This is a study of an antibody fragment, made of one heavy and one light variable chain, against HigA family addiction module antidote protein from Pseudomonadota. HigA proteins are the antitoxin half of bacterial toxin-antitoxin pairs.

Target sequence: MVKTHGNEFRPDYAVAPGEVLGEELEVRGMTQQELAKRTGLSPNYIVSVVQAKSSITPETALKFERTLGMPADYWLNLESEYQQALPWDYE

Starting antibody, heavy and light chains: VH: EVKLDETGGGLVQPGRPMKLSCVASGFSFRFLGVNWVRQSPEKGLEWVAQIFKRKKEIETYYSDSVKGRFTISRDDSKSSVYLQMNNLRVEDMGIYYCTGRHLFQEYWGQGTSVTVSS VL: DVVMTQTPLSLPVSLGDQASISCRSSQSLLNKNGNNLLRWYLQKPGQSPKVLIYKASNRASGVPDRFSGSGSGTDFTLKISRVEAEDLGVYFCSQSYIYPLTFGGGTKLEIK

This is the structural model for those sequences.
């Protein structure tokens, strides 16, 4: 679905780390349960990260790096930008 | 390395359409927020349109000068963004850049020239 | 629309000099999170613009530390502590606070 918006929306948007994680799992054909097994993180925590209800900690970012091959700094930068945008973006 | 590559520019008569393409390579396209920006001697750098994905929805925005005439779109399977320009006017001519943003990185293509002349 | 006004239009320098470029916006660019939504770009001859500074003061990746951005609200400054030949070109500021995105008119950094 494609939307065209008026001036009440802001030009900058910080993507939630959970959105990136969810899309990455889809591309790899990996379930959230399999990610939980490979990282040692609880399935409930993985679900909460994908839904943008929990933040990515440095420990989690390292586990994502070891499991997914995406640098821990990438995840931490996503989280930092998202948290800095939250009050602005009304998400 | 990340590259954006614009094509589709050229000479067009006023009132005619033209479609520009922007192909991304070397990175994950899905999270790239993409703008078209044009440059002319008269108006300098001028934002034209924006497209990005937010919560799996495609969102688009247009400058008032092109609203109703231009359509921005994307095809994730081809890592491409398009600008369909209908009813071109002389004031639309210039160099058109696609720009991409993700995190702290911003990339610009080399630009494609659009000349609108009778 | 937010008007972005740059001064000077042209800035002649000798290599090794300090350079300072001003950008003013017609309204505040400071958002509720305390970030100024202003970018600085350099367009070298025959090239497309390249981002130097985002959020008014943060250097983009790979940008030398001789570039610094400062200011808040409506008044912003880009400084180059020691100009090198590769720094020559046209500098633009832009805002992404509100649609439409708008750019300054440019400042040409040139020798002598």
């Amino acid at each position: 679905m494609v939307k065209t918006h008026g001036n009440e929306f802001r030009p900058d948007y910080a993507v939630a780390p959970g959105e990136v994680l969810g899309e990455e799992l889809e591309v790899r054909g990996m379930t959230q349960q399999e990610l939980a097994k490979r990282t040692g993180l609880s399935p409930n925590y993985i679900v909460s990260v994908v839904q943008a209800k929990s933040s990515i900690t440095p420990e989690t970012a390292l586990k994502f790096e070891r499991t997914l091959g995406m640098p821990a700094d990438y995840w931490l930068n996503l989280e930092s930008e998202y948290q800095q945008a939250l009050p602005w973006d009304y998400e | 390395e990340v590259k954006l590559d614009e094509t589709g520019g050229g000479l067009v008569q006023p009132g005619r359409p033209m479609k520009l393409s922007c192909v991304a390579s070397g990175f994950s396209f899905r999270f790239l927020g993409v703008n078209w920006v044009r440059q002319s001697p008269e108006k300098g750098l001028e934002w034209v349109a924006q497209i990005f994905k937010r919560k799996k929805e495609i969102e688009t925005y247009y400058s008032d000068s092109v609203k109703g005439r231009f359509t921005i779109s994307r095809d994730d399977s081809k890592s491409s963004v398009y600008l369909q320009m209908n009813n071109l006017r002389v004031e639309d001519m210039g160099i058109y850049y696609c720009t991409g943003r993700h995190l702290f990185q911003e990339y610009w293509g080399q630009g494609t020239s659009v000349t609108v002349s009778s | 629309d937010v008007v972005m006004t740059q001064t000077p239009l042209s800035l002649p320098v000798s290599l090794g000099d300090q350079a300072s470029i001003s950008c003013r916006s017609s309204q505040s660019l400071l958002n509720k999170n305390g970030n100024n939504l202003l970018r600085w770009y350099l367009q070298k001859p025959g090239q497309s613009p390249k981002v130097l500074i985002y959020k008014a003061s943060n250097r983009a990746s790979g940008v030398p530390d001789r570039f610094s951005g400062s200011g808040s609200g409506t008044d912003f400054t880009l400084k180059i502590s020691r100009v090198e030949a590769e720094d020559l070109g046209v500098y633009f500021c832009s805002q992404s606070y509100i649609y439409p995105l708008t750019f300054g008119g440019g400042t040409k950094l040139e020798i002598k």

Residues were numbered sequentially along each chain. Binder residues carry the prefix H: (heavy) or L: (light); residues without a prefix belong to the target.

The site combined three surfaces. One was a loop running from Glu8 through Phe9, Arg10, Pro11 and Asp12 to Tyr13. The second was a helix bearing the acidic residues Glu19, Glu23 and Glu26. The third was a helical stretch from Tyr74 to Trp88, mixing nonpolar, polar and acidic side chains. Lys3 lay nearby on a strand.

Structures and outcomes alike were computed, not measured: a model's own rating of each predicted interface, rather than a laboratory assay, settled every label. Each variant was compared with the working design, the best found up to that point.

## Variant 1: H:Phe52, L:Asn33 and L:Tyr99

This variant carried leucine in place of H:Phe52, threonine in place of L:Asn33 and histidine in place of L:Tyr99. In the second heavy-chain loop, H:Phe52 lay against Tyr13. In the first light-chain loop, L:Asn33 touched Gln84 and Pro87, and its side chain hydrogen-bonded to the backbone of Gln84. In the third, L:Tyr99 covered Phe9, Arg10 and Pro11.

In our computational screen, the combination was predicted to weaken binding, so the starting antibody remained the working design. H:Leu52 met Phe9 instead of Tyr13, L:Thr33 kept only Pro87, and L:His99 kept only Phe9. Smaller side chains covering less of the target may explain the loss, though the three mutations were not separated.

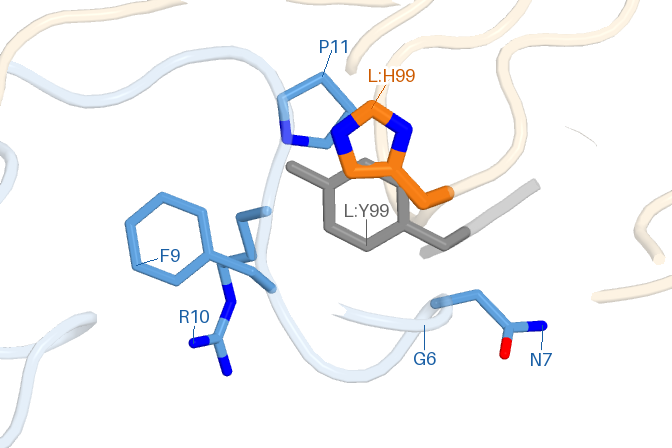
Histidine in place of L:Tyr99, with the old side chain in gray, the new one in orange and target residues including Phe9, Arg10 and Pro11 in blue. In every panel, a dashed line is a polar contact in that particular model; the text follows the consensus of the predictions, so the two can differ.

## Variant 2: H:Gly33, H:Lys55 and L:Leu37

Here leucine stood in place of H:Gly33, asparagine in place of H:Lys55 and glutamine in place of L:Leu37. H:Gly33, in the first heavy-chain loop, had no lasting target contact. H:Lys55, in the second, formed a salt bridge with Glu91 and a hydrogen bond from its backbone to Glu19. L:Leu37 only grazed Asp12.

Predicted classification of the triple mutant: affinity-enhancing. It became the working design. H:Leu33 now rested against Tyr13, H:Asn55 kept the backbone bond to Glu19 but lost the salt bridge, and L:Gln37 still only grazed Asp12. The new nonpolar contact with Tyr13 may have helped; the salt bridge to Glu91 was apparently dispensable in this combination.

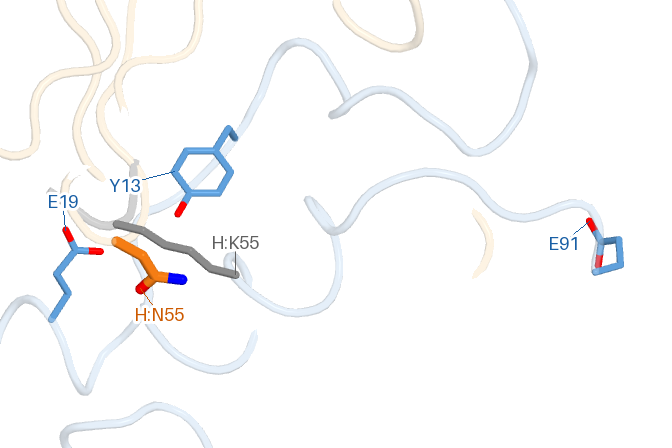
Asparagine in place of H:Lys55, near Tyr13, Glu19 and Glu91.

## Variant 3: L:Arg39, L:Ile98 and L:Tyr99

The mutations were lysine in place of L:Arg39, glycine in place of L:Ile98 and aspartate in place of L:Tyr99. L:Arg39 held a salt bridge with Asp12, L:Ile98 lightly brushed Pro11, and L:Tyr99 lay over Arg10 and Pro11.

Introduced into the binder, these mutations gave a predicted affinity that was compromised, and the working design stood. L:Lys39 and L:Gly98 made no lasting contact. L:Asp99 touched Glu8 and Phe9, its side chain bonding to the backbone of Phe9. Nearby, H:Arg101 also lost its salt bridge with Asp12. Losing both charge pairings with Asp12 probably contributed.

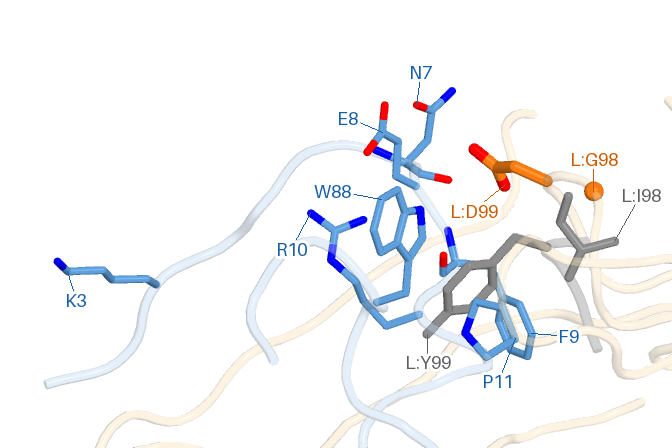
Aspartate in place of L:Tyr99 and glycine in place of L:Ile98, beside Glu8, Phe9, Arg10 and Pro11.

## Variant 4: L:Ser96 and L:Tyr99

Histidine was placed at L:Ser96 and arginine at L:Tyr99. In the working design, L:Ser96 hydrogen-bonded to Asp12, while L:Tyr99 covered Arg10 and Pro11.

All told, the variant was predicted to bind the target much more weakly, and it was not carried forward. The antibody's modelled placement shifted. L:His96 met Phe9, and L:Arg99 gained several hydrogen bonds to the backbone of Gly6, Asn7 and Glu8. Yet both H:Arg101 and L:Arg39 lost their salt bridges with Asp12. The new bonds evidently did not compensate, perhaps because those charge pairings were gone.

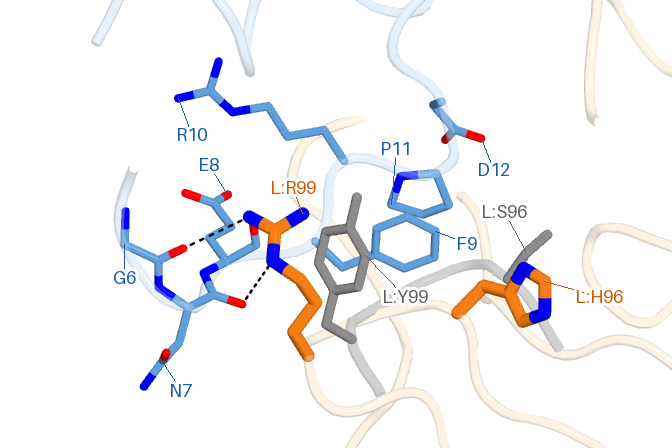
Arginine in place of L:Tyr99 and histidine in place of L:Ser96, near Asn7, Glu8, Phe9 and Asp12.

## Variant 5: H:Phe52, H:Arg54 and L:Leu101

This variant had tyrosine in place of H:Phe52, glutamine in place of H:Arg54 and arginine in place of L:Leu101. H:Phe52 lay against Tyr13, H:Arg54 touched Phe9 and Tyr13, and L:Leu101 rested on Pro11.

Given these mutations, the model expected binding that was greatly diminished; the working design was unchanged. H:Tyr52 and H:Gln54 both still met Tyr13, but L:Arg101 had no lasting contact. The hydrogen bonds from H:His102 to Tyr74 and from L:Ser96 to Asp12 also disappeared. One plausible factor was a charged side chain replacing a nonpolar one beside Pro11.

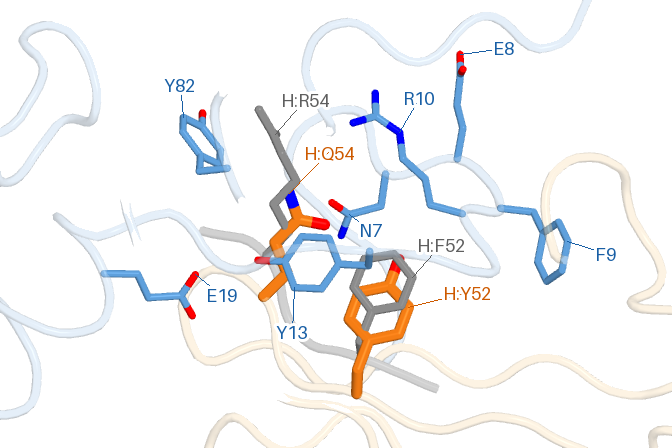
Glutamine in place of H:Arg54 and tyrosine in place of H:Phe52, around Phe9, Tyr13 and Glu19.

## Variant 6: H:His102 and L:Tyr99

Phenylalanine replaced H:His102, and glutamine replaced L:Tyr99. H:His102, in the third heavy-chain loop, hydrogen-bonded to Tyr74; L:Tyr99 covered Arg10 and Pro11.

It would seem, by prediction, that this pair left affinity for the target far lower, so the working design stayed in place. H:Phe102 turned to Leu78, and L:Gln99 touched only Phe9. H:Gln50 lost its bond to the backbone of Pro11. The loss of the aromatic ring at L:99 may have mattered, but the effect of H:102 could not be separated from it.

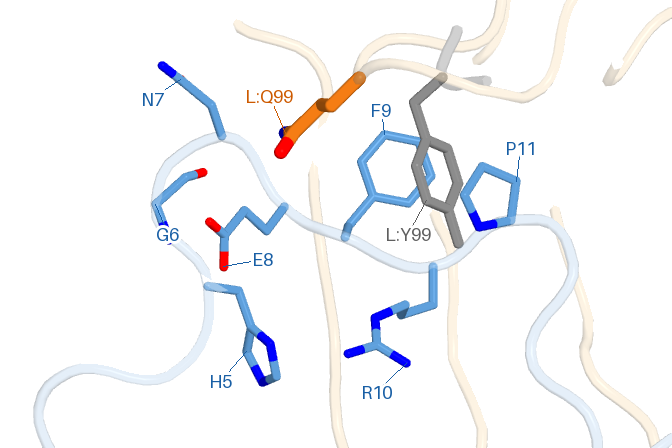
Glutamine in place of L:Tyr99, with Phe9, Arg10 and Pro11 among the target residues.

## Variant 7: H:Asn55, L:Arg39 and L:Tyr99

Lysine was introduced at both H:Asn55 and L:Arg39, with arginine in place of L:Tyr99. H:Asn55 bonded to Glu19 through its backbone, L:Arg39 held its salt bridge with Asp12, and L:Tyr99 lay over Arg10 and Pro11.

In our computational screen, this variant was predicted to weaken binding, and the working design was retained. H:Lys55 kept the backbone bond. L:Lys39 made no lasting contact, while L:Arg99 touched Asn7 and Pro11 and its side chain bonded to the backbone of Phe9 and Arg10. The lost salt bridge is a likely contributor: lysine preserved the charge but not the contact.

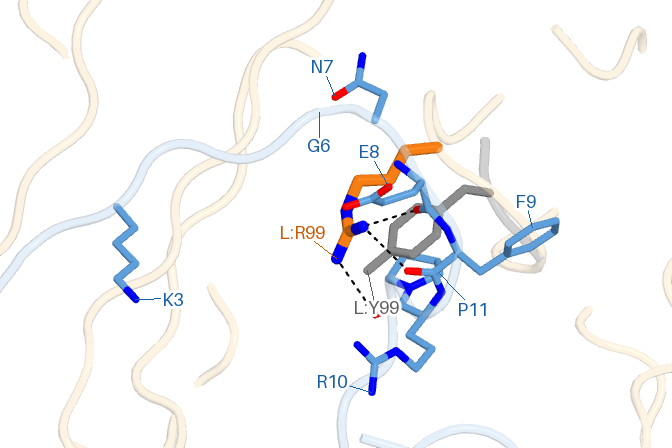
Arginine in place of L:Tyr99, near Asn7, Phe9, Arg10 and Pro11.

## Variant 8: H:Arg30 and L:Asn31

The mutations were asparagine in place of H:Arg30 and proline in place of L:Asn31. H:Arg30, in the first heavy-chain loop, formed a salt bridge with Glu23. L:Asn31 had no lasting contact in this version of the design.

Predicted classification: strongly affinity-reducing. The working design did not change. H:Asn30 still hydrogen-bonded to Glu23, and L:Pro31 touched nothing steadily, but the modelled placement shifted. The bonds from H:Gln50 to Pro11 and L:Ser96 to Asp12 were lost, as was contact between L:Tyr97 and Trp88. Neutral asparagine cannot replace arginine's charge pairing, which may be part of the reason.

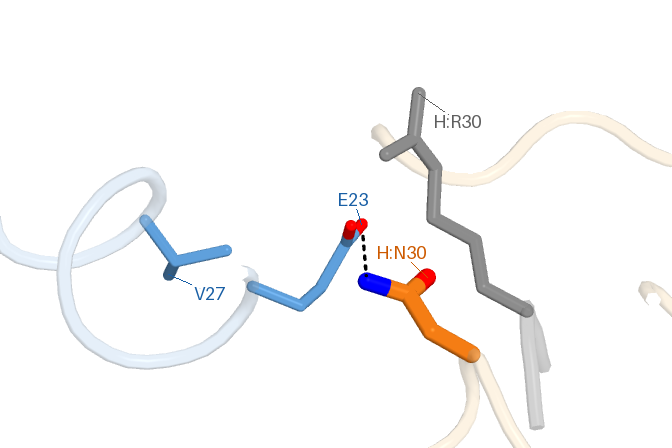
Asparagine in place of H:Arg30, facing Glu23 and Val27.

## Variant 9: H:Leu33, H:Asn55 and L:Ile98

This time glutamine stood in place of H:Leu33, lysine in place of H:Asn55 and glutamine in place of L:Ile98. H:Leu33 rested against Tyr13, H:Asn55 bonded to Glu19 through its backbone, and L:Ile98 slightly touched Pro11.

Introduced into the binder, the three gave a predicted affinity that was roughly conserved. With no clear gain, the working design was kept. H:Gln33 still touched Tyr13 and added a side-chain hydrogen bond to its backbone. H:Lys55 kept its backbone bond, and L:Gln98 made only slight contacts. The preserved contact with Tyr13 fits the small overall change.

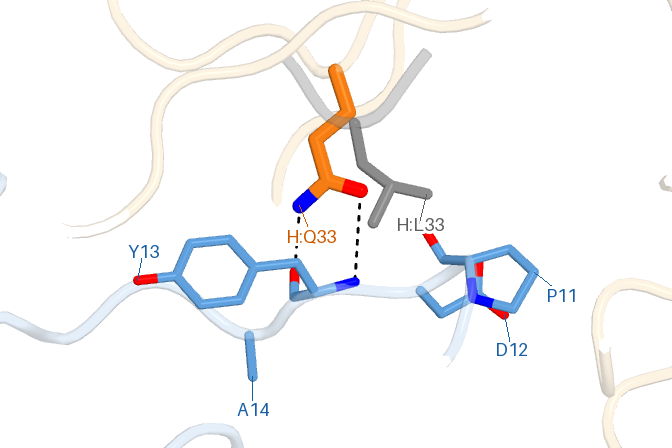
Glutamine in place of H:Leu33, near Pro11, Asp12 and Tyr13.

## Variant 10: H:Arg101 and H:His102

Lysine replaced H:Arg101 and glutamine replaced H:His102, neighbors in the third heavy-chain loop. H:Arg101 formed a salt bridge with Asp12, and H:His102 hydrogen-bonded to Tyr74.

All told, the variant was predicted to bind the target more strongly, and it became the new working design. H:Lys101 still touched Asp12, though without a clear salt bridge, and H:Gln102 only grazed Glu81. Lysine kept a positive charge beside an acidic residue, but the listed contacts had become fewer, so they do not explain the gain.

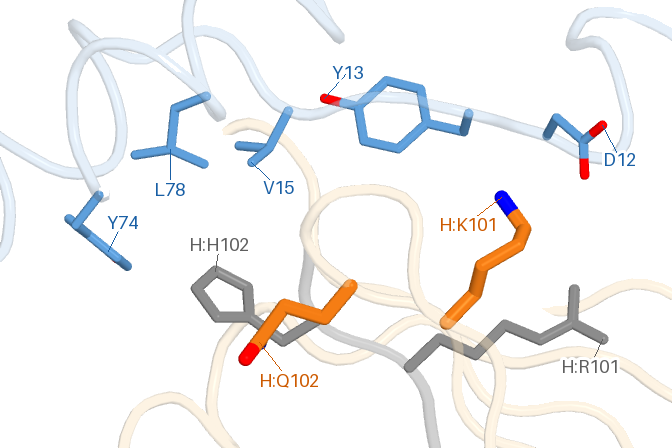
Lysine in place of H:Arg101 and glutamine in place of H:His102, near Asp12 and Tyr74.

## Variant 11: H:Arg54, L:Arg39 and L:Tyr97

Methionine took the place of H:Arg54, threonine of L:Arg39 and aspartate of L:Tyr97. H:Arg54 touched Tyr13 but sat close to the like-charged Lys3. L:Arg39 paired with Asp12. L:Tyr97 touched Arg10 and Trp88, with a backbone hydrogen bond to Arg10.

Given these mutations, the model expected far weaker binding, and the working design held. H:Met54 kept Tyr13, L:Thr39 lost Asp12, and L:Asp97 kept only a backbone bond to Arg10. H:Lys101 left Asp12 and came near Arg10, another like charge. Losing both the salt bridge at L:39 and the aromatic contact with Trp88 probably contributed.

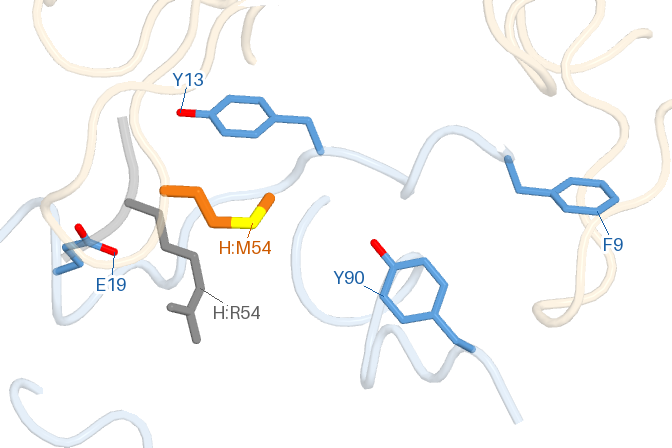
Methionine in place of H:Arg54, around Phe9, Tyr13 and Glu19.

## Variant 12: H:Arg54 and L:Ile98

Lysine was placed at H:Arg54 and glutamate at L:Ile98. H:Arg54 touched Tyr13 near Lys3, while L:Ile98 only skimmed Arg10 and Pro11.

It would seem, by prediction, that the pair left affinity about where it was, and the working design was not replaced. H:Lys54 touched both Phe9 and Tyr13, and L:Glu98 still only skimmed the loop. Keeping the positive charge at H:54 and the slight contact at L:98 fits a near-neutral result.

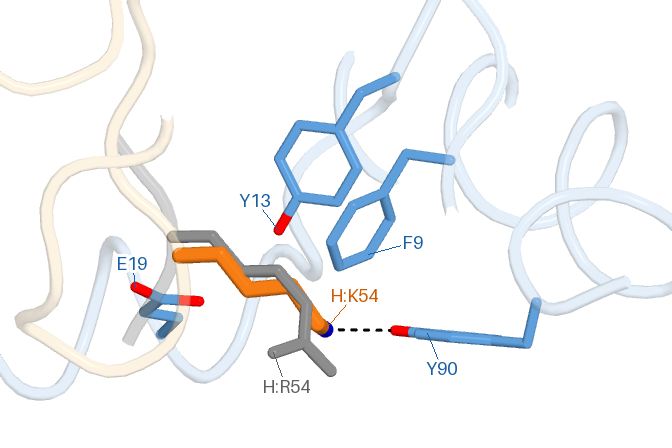
Lysine in place of H:Arg54, beside Phe9 and Tyr13.

## Variant 13: H:Lys53 and L:Asn31

Here asparagine replaced H:Lys53 and tyrosine replaced L:Asn31. H:Lys53, in the second heavy-chain loop, formed a salt bridge with Glu23; L:Asn31 now rested on Trp88.

In our computational screen, the pair was predicted to weaken binding greatly, leaving the working design as it was. H:Asn53 made only slight contacts with Tyr13, Glu19 and Glu23. L:Tyr31 moved onto Arg10, and L:Tyr97 lost its contacts with Arg10 and Trp88. The missing salt bridge and the disturbed light-chain contacts both offer plausible reasons.

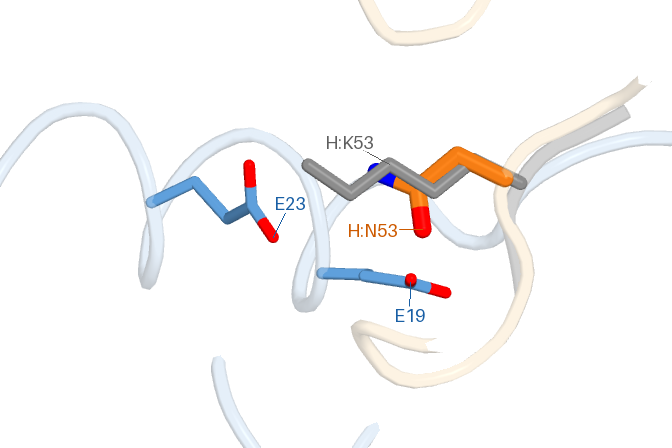
Asparagine in place of H:Lys53, facing Glu19 and Glu23.

## Variant 14: H:Phe104 and L:Tyr97

Tyrosine stood in place of H:Phe104 and arginine in place of L:Tyr97. H:Phe104, in the third heavy-chain loop, covered Ser80, Glu81 and Gln84. L:Tyr97 touched Arg10 and Trp88 and bonded to Arg10 through its backbone.

Predicted classification: strongly affinity-reducing, so the working design remained. H:Tyr104 kept only Glu81, and L:Arg97 made only slight contacts with Arg10, Pro11 and Trp88. Loss of the aromatic side chain at L:97 may have contributed, but the change at H:104 was not tested alone.

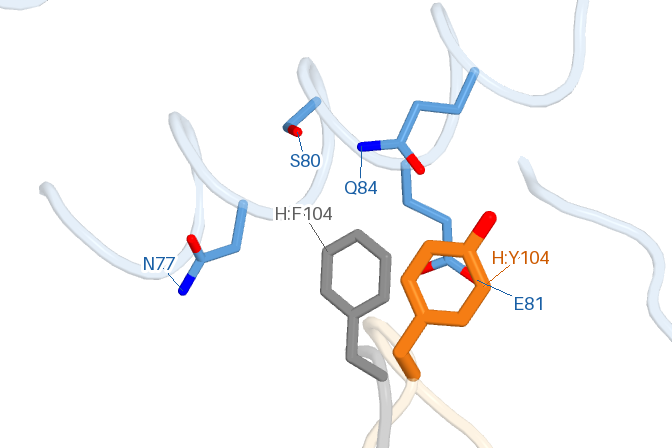
Tyrosine in place of H:Phe104, near Ser80, Glu81 and Gln84.

## Variant 15: H:Phe31, H:Arg54 and L:Gln37

The mutations were leucine in place of H:Phe31, lysine in place of H:Arg54 and leucine in place of L:Gln37. H:Phe31, in the first heavy-chain loop, spanned Val15, Glu19, Val20 and Glu23. H:Arg54 touched Tyr13 near Lys3, and L:Gln37 only grazed Asp12.

Introduced into the binder, these mutations gave a predicted affinity that was compromised, and the working design stood. H:Leu31 kept only Glu19 and Val20, H:Lys54 touched Phe9 and Tyr13, and L:Leu37 still grazed Asp12. Leucine's smaller, nonaromatic side chain may have covered too little, although L:37 could also have contributed.

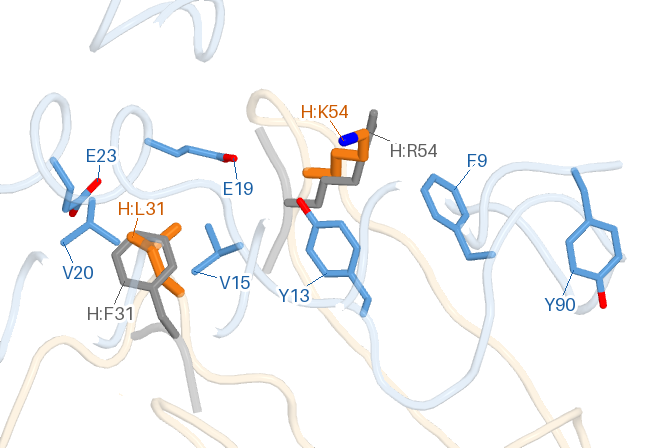
Leucine in place of H:Phe31 and lysine in place of H:Arg54, with Val15, Glu19, Val20 and Glu23 among the target residues.

## The best design

The overall best was the design set by variant 10, which also carried the mutations of variant 2. It held H:Leu33, H:Asn55, H:Lys101, H:Gln102 and L:Gln37, and its predicted binding was far better than the start. Confidence in its modelled interface was moderate.

Final antibody, heavy and light chains: VH: EVKLDETGGGLVQPGRPMKLSCVASGFSFRFLLVNWVRQSPEKGLEWVAQIFKRNKEIETYYSDSVKGRFTISRDDSKSSVYLQMNNLRVEDMGIYYCTGKQLFQEYWGQGTSVTVSS VL: DVVMTQTPLSLPVSLGDQASISCRSSQSLLNKNGNNQLRWYLQKPGQSPKVLIYKASNRASGVPDRFSGSGSGTDFTLKISRVEAEDLGVYFCSQSYIYPLTFGGGTKLEIK

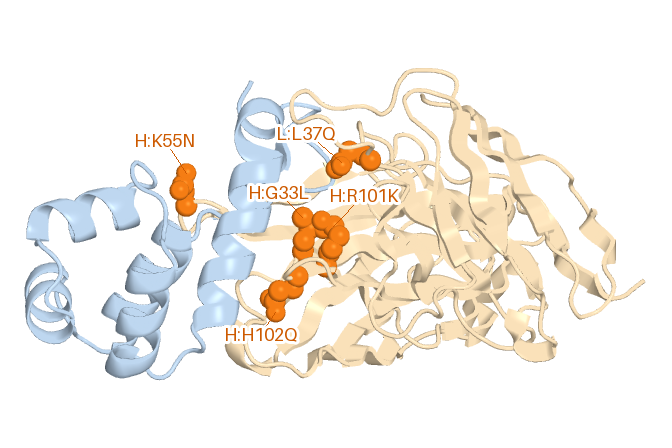
The whole final complex, with the target in pale blue, the binder in pale orange and the side chains that differ from the start as orange spheres.

## What this target wants from a binder

The predictions favor an aromatic side chain at L:99 over the Phe9-Arg10-Pro11 stretch. Histidine, aspartate, glutamine and arginine all accompanied losses there, even when arginine gained hydrogen bonds. Tyrosine at L:97, near Arg10 and Trp88, was similarly favored over aspartate or arginine. Every one of these tests included other mutations, so the individual effects remain uncertain.

Asp12 appeared to favor arginine at L:39: lysine and threonine both lost the salt bridge in weaker variants. At H:101, however, lysine was acceptable within an improved pair. On the acidic helix, positive charges at H:30 and H:53 suited Glu23, and asparagine at either position accompanied a large predicted loss. Phenylalanine at H:31 seemed to serve the neighboring surface better than leucine.

The predictions also favor keeping phenylalanine at H:52 and H:104, serine at L:96 and leucine at L:101, though more tentatively, since each was changed only in company. Other positions looked more forgiving. Leucine or glutamine at H:33 could meet Tyr13, H:55 tolerated asparagine or lysine while its backbone bond to Glu19 persisted, and L:98 accepted glutamine or glutamate. Lysine at H:54 was tolerated in one near-neutral pair.

The main things to avoid were giving up charge pairing with Asp12 or Glu23, stripping aromatic cover from the loop, and counting new hydrogen bonds as a gain without asking what they displaced. All of this remains a computed picture; whether any of these antibodies binds is unknown.